The target is single-stranded DNA-binding protein from Bacteroidota, possibly one domain of it: MRGMNRVMLVGNLGKDPEVKILGDGISVARIQLATTEVFRDKDGTAKADTQWHTVIFWRGLAELAGKYLRKGSLVYVEGKMRYRKYEDKEGVMRYVAEVMANHLLMLDKRMSESKVDDSVEELLPF

The starting binder is a nanobody: QVQLVESGGGLVQPGGSLRLSCAASRSITSRTLVGWYRQAPGKERESVASHFLEDFIRYADSVKGRFTISRDNAKNTVYLQMNSLKPEDTAVYYCTTEELNVVPASWGQGTQVTVSS

The predicted pose of the binder on its target:
């Protein structure tokens, strides 16, 4: 028996991606992604519920995220939830939930850089 | 890479309507970002409309309320209904698709829309 672990998010980055290149040359990127749901309260007033998600990209997707994503970028990400713990520098155990992404789509990309030729295609991971 | 063929352009009077179609050579799904761009002579290409999943539809401010993007994934076809056309809508219209993890988007050859009295 196999389970299912799938997360799909559309939202905006709260800040620029954090990108690191590990000792073996592998890139990793982390973003903070806000998803906002709009609803009406009991008085009929429009309200917003914003949730924050930590999303992790590896290798080619990390490079893509680092090159093209910025604070405010609107993206679709798909991946799976991972829960982990670590001890911070004060010895406190921390528990985090992260989306390990394997799909990324940029939803606010513009065509104004079409004359920049195809340098982007040379940077694609596949 | 998917091939895209636009059709439905032409000459129309101000206030008229046109429906653009875009046939894709491969399957498109709800997770395919589809869109329409346009380029008037001497201007940069601009996004006109985009559609992703069921609920994420965006329009340029200049066309809101007049243009409607839609798609039929079973027919691999994207549409742009253009109503209340104005002379400033005159441009070559391009269909686009973008798949997950793939950059850049795929583009059609374009179809001319001319709005003149």
């Amino acid at each position: 028996m196999r389970g299912m672990n799938r997360v799909m998010l559309v939202g905006n980055l709260g800040k620029d991606p954090e990108v690191k290149i590990l000792g073996d040359g592998i890139s990793v990127a982390r973003i903070q992604l806000a998803t906002t749901e709009v609803f009406r309260d009991k008085d009929g007033t429009a309200k917003a519920d914003t949730q924050w998600h930590t999303v992790i990209f590896w290798r080619g997707l990390a490079e893509l995220a680092g090159k093209y994503l910025r604070k405010g970028s609107l993206v679709y990400v798909e991946g799976k939830m991972r829960y982990r713990k670590y001890e911070d520098k004060e010895g406190v155990m921390r528990y985090v939930a992260e989306v390990m992404a394997n799909h990324l789509l940029m939803l606010d990309k513009r065509m104004s850089e079409s004359k920049v030729d195809d340098s982007v295609e040379e940077l694609l991971p596949f | 890479q998917v091939q895209l063929v636009e059709s439905g352009g032409g000459l129309v009077q101000p206030g008229g309507s046109l429906r653009l179609s875009c046939a894709a050579s491969r399957s498109i799904t709800s997770r395919t970002l589809v869109g329409w761009y346009r380029q008037a002579p001497g201007k940069e290409r601009e996004s006109v409309a985009s559609h992703f999943l069921e609920d994420f539809i965006r329009y340029a401010d200049s066309v809101k309320g007049r243009f409607t993007i839609s798609r039929d994934n079973a027919k691999n076809t994207v549409y742009l209904q253009m109503n209340s056309l104005k002379p400033e809508d005159t441009a070559v219209y391009y269909c686009t698709t973008e798949e997950l993890n793939v950059v850049p988007a795929s583009w059609g050859q374009g179809t001319q829309v001319t709005v003149s009295s």

Residues are numbered sequentially along each chain, not by an antibody scheme. All structures and binding outcomes here are computed, and none is measured.

The target site centers on a largely hydrophobic strand surface, including Val10, Tyr76 and Leu105, with acidic Glu78 alongside. It extends to helical Leu61 and Leu64 and to a loop carrying Leu107 and Lys109. The nanobody meets it with all three CDR loops and some framework. Each candidate is made from, and compared with, the best design so far, called the parent.

## Candidate 1: position 105

Changing alanine 105 to glutamate in CDR3 reduces predicted binding. The alanine only grazes target Lys109. An acid might seem a natural partner for that lysine, but the variant has no reliably modelled binding position, so the cause is unclear.

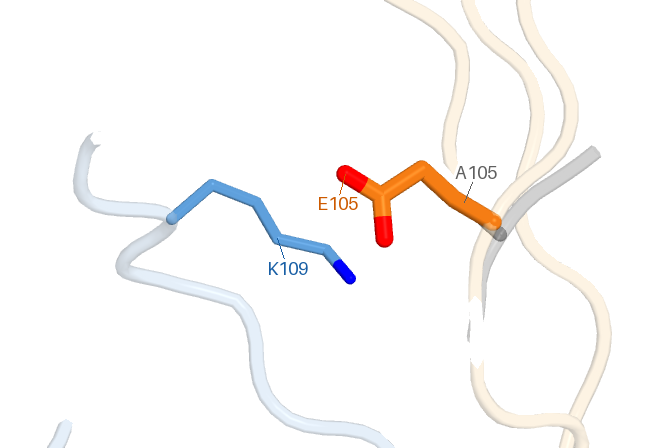
Alanine 105 to glutamate near target Lys109, with the old side chain gray, the new one orange and target residues blue. These views use one predicted model apiece and draw its polar contacts as dashes; a bond that most other predictions lack is treated as absent in the text.

## Candidate 2: positions 98 and 105

With glutamate 98 to aspartate and alanine 105 to leucine, both in CDR3, this is a poorer predicted binder. The parent's Glu98 rests against target Leu105 and forms a salt bridge with target Lys109. A shorter acid may not reach as well, but the new complex is uncertain and neither edit is isolated.

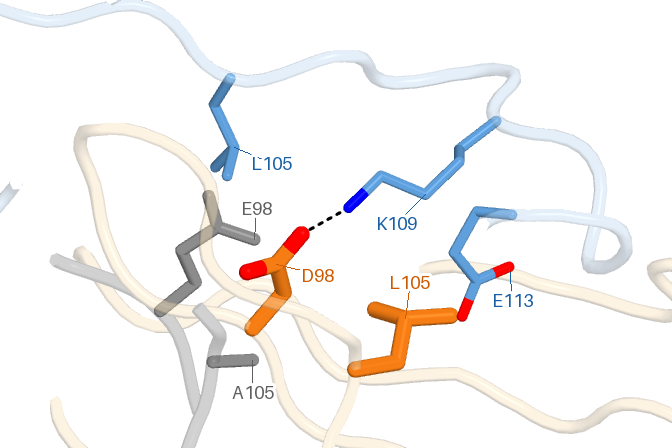
Glutamate 98 to aspartate and alanine 105 to leucine, with target Leu105, Lys109 and Glu113.

## Candidate 3: position 105

Alanine 105 to glutamine is expected to give a weaker binder. No dependable arrangement replaces alanine's glancing contact with target Lys109. Since glutamine is neutral, negative charge alone seems unlikely to explain the setbacks here.

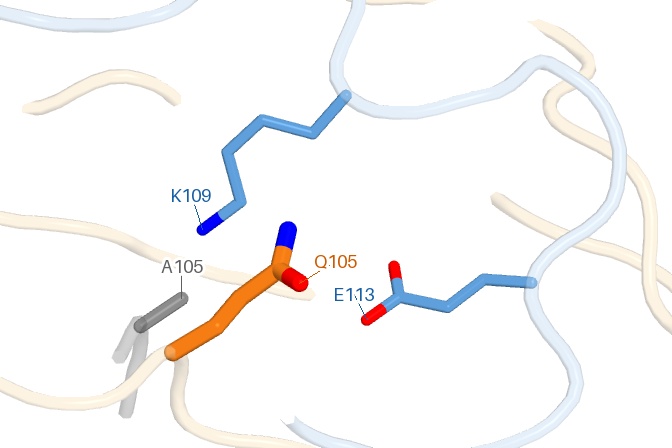
Alanine 105 to glutamine, with target Lys109 and Glu113.

## Candidate 4: positions 32 and 105

Threonine 32 to aspartate in CDR1, together with alanine 105 to glycine, reduces predicted binding. Binder Thr32 has no consistent target partner, and binder Ala105 only brushes target Lys109. The variant's placement is unresolved, and the contacts offer no explanation.

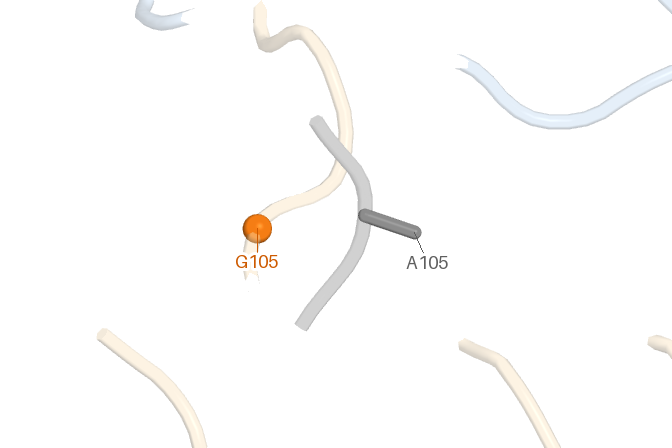
Alanine 105 to glycine, with no target residue near enough to draw.

## Candidate 5: positions 101 and 103

Editing asparagine 101 to phenylalanine and valine 103 to phenylalanine in CDR3 makes a poorer predicted binder. The parent's Asn101 touches target Leu61 and hydrogen-bonds to the target backbone at Asn102 and Leu104, while its Val103 meets target Leu64. Phenylalanine cannot supply the amide's bonds, a plausible cost, though the new geometry is uncertain and either edit could contribute.

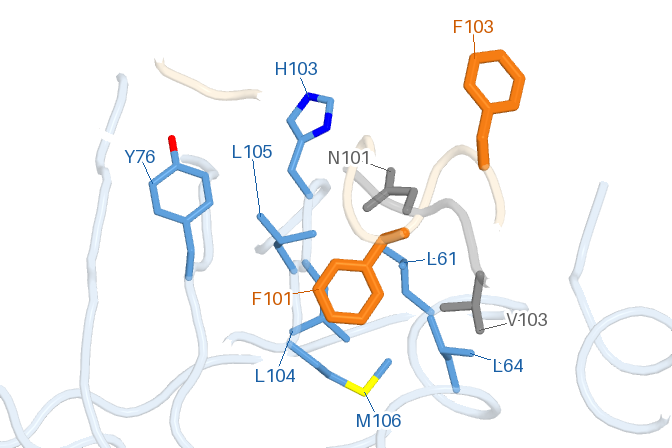
Asparagine 101 and valine 103 to phenylalanine, laid onto the parent's pose, with target residues including Leu61, Leu64 and Leu104.

## Candidate 6: position 99

After glutamate 99 to alanine in CDR3, predicted binding is reduced. The glutamate makes only marginal contact with target Leu105, and the variant cannot be placed reliably, so direct contacts do not account for the loss.

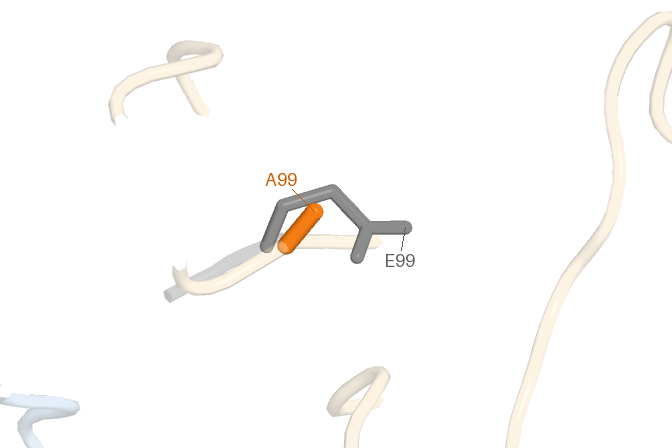
Glutamate 99 to alanine, laid onto the parent's pose, with no target residue within drawing range.

## Candidate 7: position 98

Glutamate 98 to arginine yields a better predicted binder, which replaces the starting design as parent. Arginine keeps the packing against target Leu105 but gives up the salt bridge to target Lys109. The nanobody shifts, and its Val103 gains contact with target Met106. Given the earlier aspartate variant, side-chain reach may matter more here than negative charge.

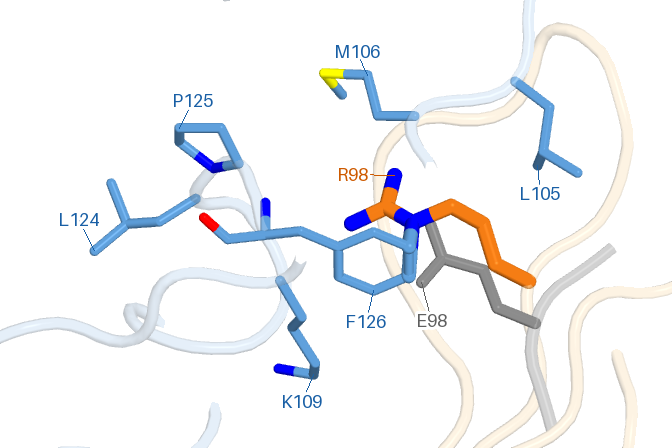
Glutamate 98 to arginine, with target residues including Leu105, Met106 and Lys109.

## Candidate 8: position 101

With asparagine 101 to phenylalanine alone, the candidate is expected to be a much weaker binder. The parent's asparagine hydrogen-bonds to target His103 as well as the backbone of target Asn102 and Leu104. No trustworthy complex emerges with the ring, which probably suits this polar strand edge poorly.

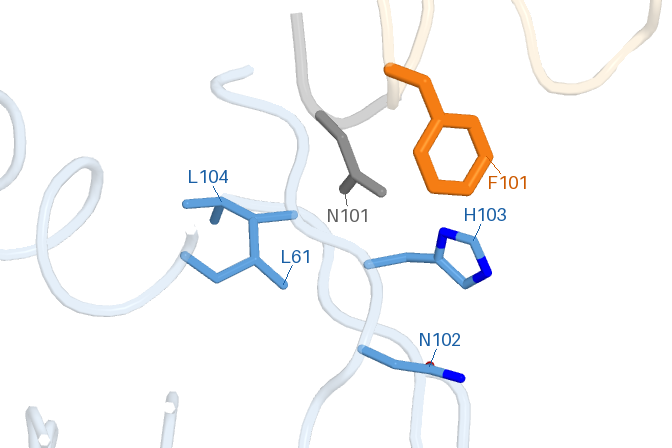
Asparagine 101 to phenylalanine, laid onto the parent's pose, with target Leu61, Asn102, His103 and Leu104.

## Candidate 9: position 105

Alanine 105 to glutamate, made on the current parent, improves predicted binding and is kept. Where alanine has no steady partner, glutamate packs against target Arg110 and forms a salt bridge with it. The binder moves again, its Arg98 trading contact with target Leu105 for a hydrogen bond to the backbone of target Asp108. The same edit is unfavorable in candidate 1, so its value depends on binder position 98, perhaps through local charge or binding orientation.

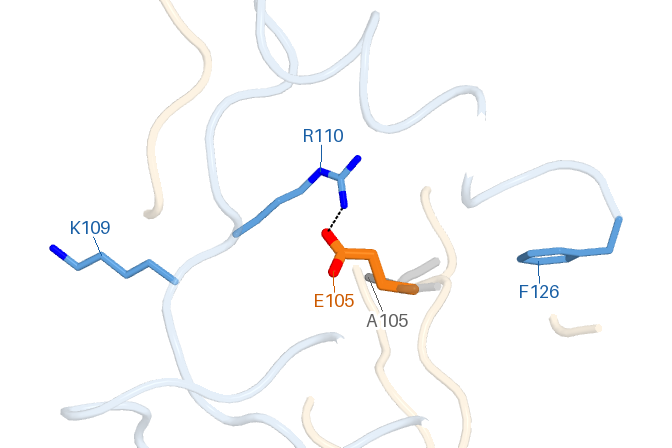
Alanine 105 to glutamate, with target Lys109, Arg110 and Phe126.

## Candidate 10: positions 98 and 105

Combining arginine 98 to leucine with glutamate 105 to alanine gives a far poorer predicted binder. Leucine cannot reproduce arginine's hydrogen bonds to the backbone of target Met106 and Asp108, and alanine cannot pair with target Arg110. Both losses may matter, although how this variant would sit is unresolved.

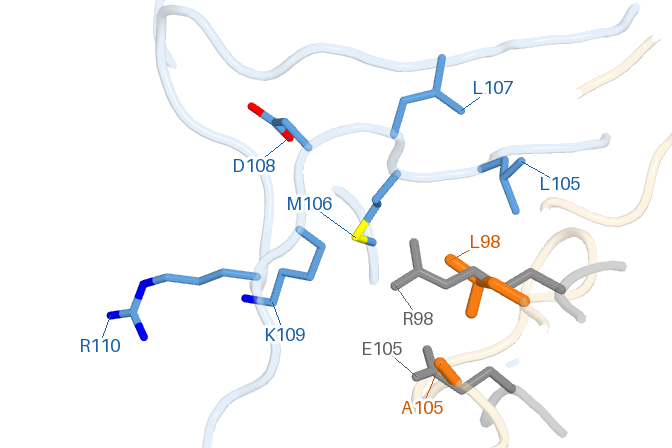
Arginine 98 to leucine and glutamate 105 to alanine, with target Leu105 through Arg110.

## Candidate 11: positions 31 and 55

This candidate carries arginine 31 to lysine in CDR1 and aspartate 55 to phenylalanine in CDR2. It is expected to be a stronger binder and becomes the parent. Lysine preserves the salt bridge to target Glu78 but loses a hydrogen bond to target Tyr76. Neither residue at binder position 55 makes a lasting contact, though neighboring Phe56 now reaches target Leu74. Removing an acid near a hydrophobic surface may help, but the edits cannot be credited separately.

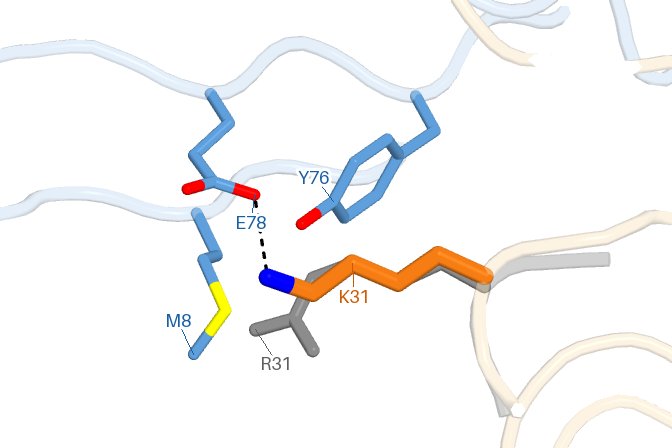
Arginine 31 to lysine, with target Met8, Tyr76 and Glu78.

## Candidate 12: positions 56 and 105

Phenylalanine 56 to valine in CDR2 and glutamate 105 to tryptophan together reduce predicted binding. In a shifted complex, valine touches target Val10 instead of Leu74 and Leu107, and tryptophan lies against target Ser112 instead of Arg110 and Phe126. Binder Arg98 and Asn101 also lose hydrogen bonds to the target backbone. New packing elsewhere apparently does not repay the lost aromatic coverage, salt bridge and hydrogen bonds.

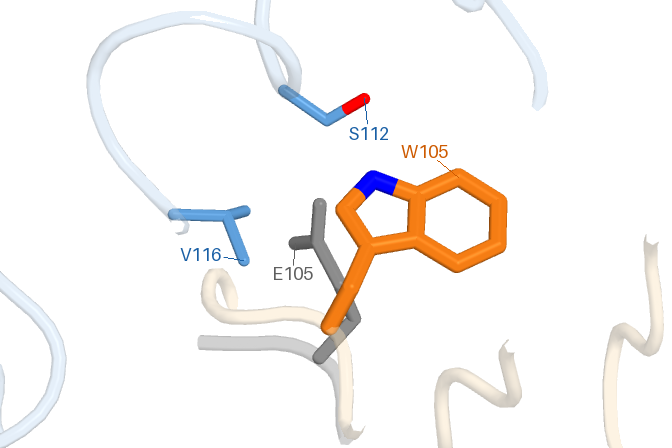
Glutamate 105 to tryptophan, with the parent laid onto the new pose, beside target Ser112 and Val116.

## Candidate 13: position 101

Asparagine 101 to serine produces a much poorer predicted binder. Serine retains the bonds to the backbone of target Leu104, but loses the bond to target Asn102 and the packing against target Leu61. Polarity alone appears insufficient: the longer amide probably spans partners that a hydroxyl cannot.

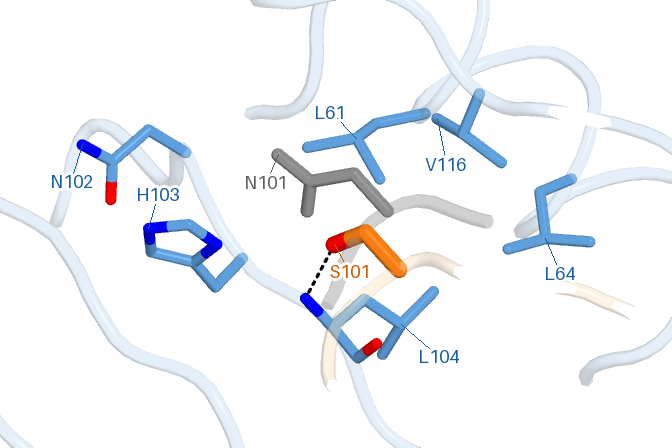
Asparagine 101 to serine, with target residues including Leu61, Asn102 and Leu104.

## Candidate 14: positions 33 and 58

With leucine 33 to phenylalanine in CDR1 and arginine 58 to proline in CDR2, predicted binding is improved, and both edits carry forward. The ring covers target Leu105 as well as Leu107, while proline gives up arginine's hydrogen bond to the backbone of target Leu107.

Elsewhere, binder Tyr37 bonds to the backbone of target Lys109, and binder Phe55 and Arg98 meet target Val10 and Leu105, respectively. Binder Glu105 loses its salt bridge. Broader hydrophobic packing plausibly outweighs the polar losses, though neither edit is tested alone.

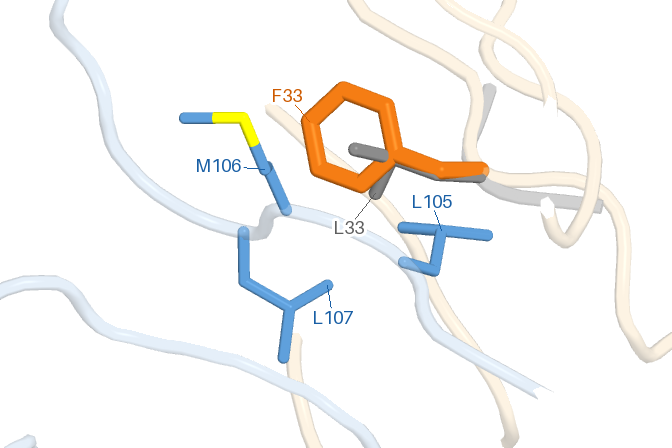
Leucine 33 to phenylalanine, with target Leu105, Met106 and Leu107.

## Candidate 15: positions 55 and 104

Phenylalanine 55 to isoleucine, paired with proline 104 to glutamine in CDR3, sharply reduces predicted binding. Isoleucine still touches target Val10, and binder position 104 has no regular partner before or after. However, the nanobody repositions: its Phe56 leaves target Leu74 and Leu107, and its Tyr37 loses the bond to target Lys109. Altered CDR2 packing or a looser CDR3 could be responsible.

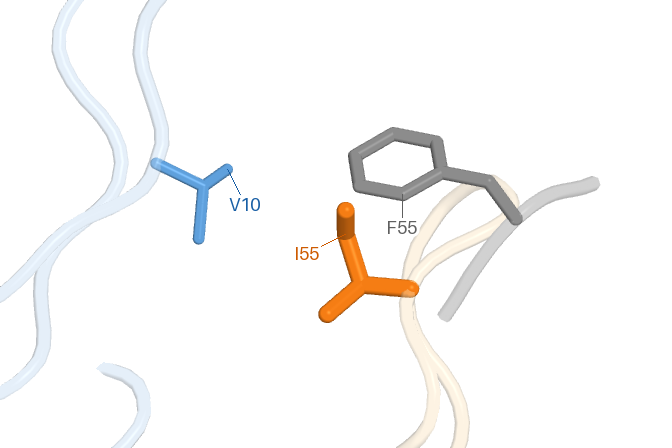
Phenylalanine 55 to isoleucine, with target Val10.

## Candidate 16: position 31

Changing lysine 31 to tyrosine is expected to make a weaker binder. The salt bridge to target Glu78 gives way to faint contacts with target Tyr76, Glu78 and Leu105. Arginine and lysine both form that bridge, suggesting that positive charge is the useful feature.

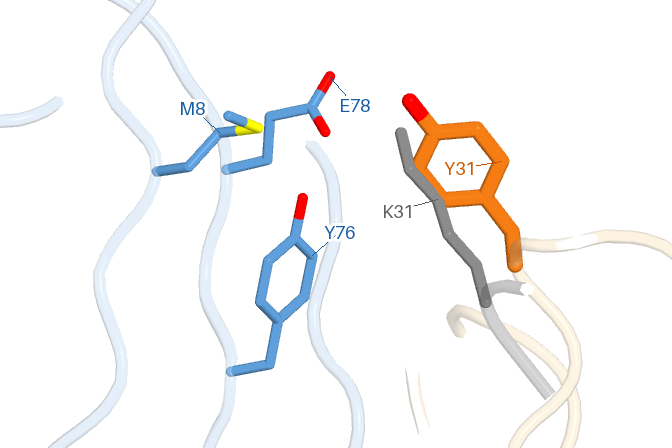
Lysine 31 to tyrosine, with target Met8, Tyr76 and Glu78.

## Candidate 17: positions 55 and 103

The candidate with phenylalanine 55 to tryptophan and valine 103 to asparagine is a far poorer predicted binder. Tryptophan maintains contact with target Val10, while asparagine keeps target Tyr68 but loses target Leu64. Binder Tyr37 also loses its bond to the target backbone. A polar amide probably suits the hydrophobic helix face poorly, although the larger ring may share the blame.

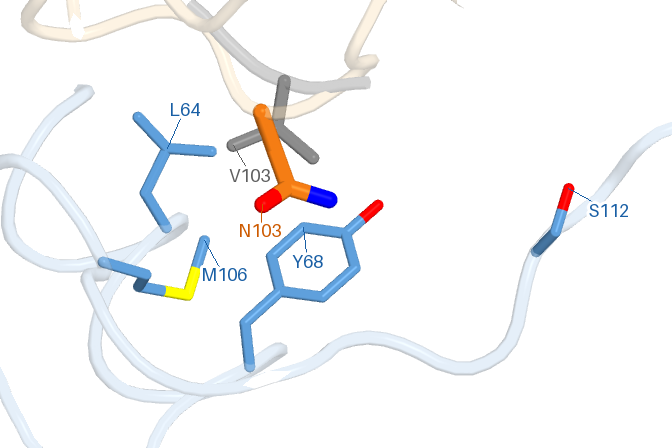
Valine 103 to asparagine, with target Leu64, Tyr68, Met106 and Ser112.

## What the predictions favor

Candidate 14 is the best design overall and a far better predicted binder than the start: QVQLVESGGGLVQPGGSLRLSCAASRSITSKTFVGWYRQAPGKERESVASHFLEFFIPYADSVKGRFTISRDNAKNTVYLQMNSLKPEDTAVYYCTTRELNVVPESWGQGTQVTVSS

Its confidently modelled complex carries arginine 31 to lysine, leucine 33 to phenylalanine, aspartate 55 to phenylalanine, arginine 58 to proline, glutamate 98 to arginine and alanine 105 to glutamate.

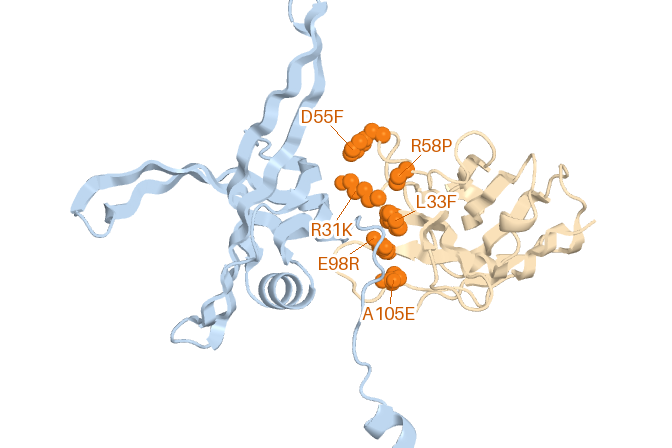
The whole final complex, with the target pale blue, the binder pale orange and side chains that differ from the start as orange spheres.

The predictions favor broad hydrophobic coverage. Binder Phe33, Phe52, Phe55, Phe56 and Leu100 together cover target Val10, Leu74, Tyr76, Leu105 and Leu107, while the binder's compact Val103 meets target Leu64 and Tyr68.

Around that core, they favor polar groups with suitable reach: asparagine at binder position 101 for the backbone of target Asn102 and Leu104, arginine at 98 for the backbone of target Met106 and Asp108, and a positive charge at 31 for target Glu78. Framework Tyr37 and Ser47 add contacts with target Lys109. Glutamate at binder position 105 helps once Arg98 is present, though its salt bridge does not persist.

The clearest predicted liabilities are replacing binder Asn101 with a ring or a shorter polar group, removing the charge at 31, and trimming Glu99 to alanine. Paired edits also argue, less conclusively, against leucine at binder position 98, shrinking Phe56, making Val103 polar or bulky, and replacing Phe55 or Pro104.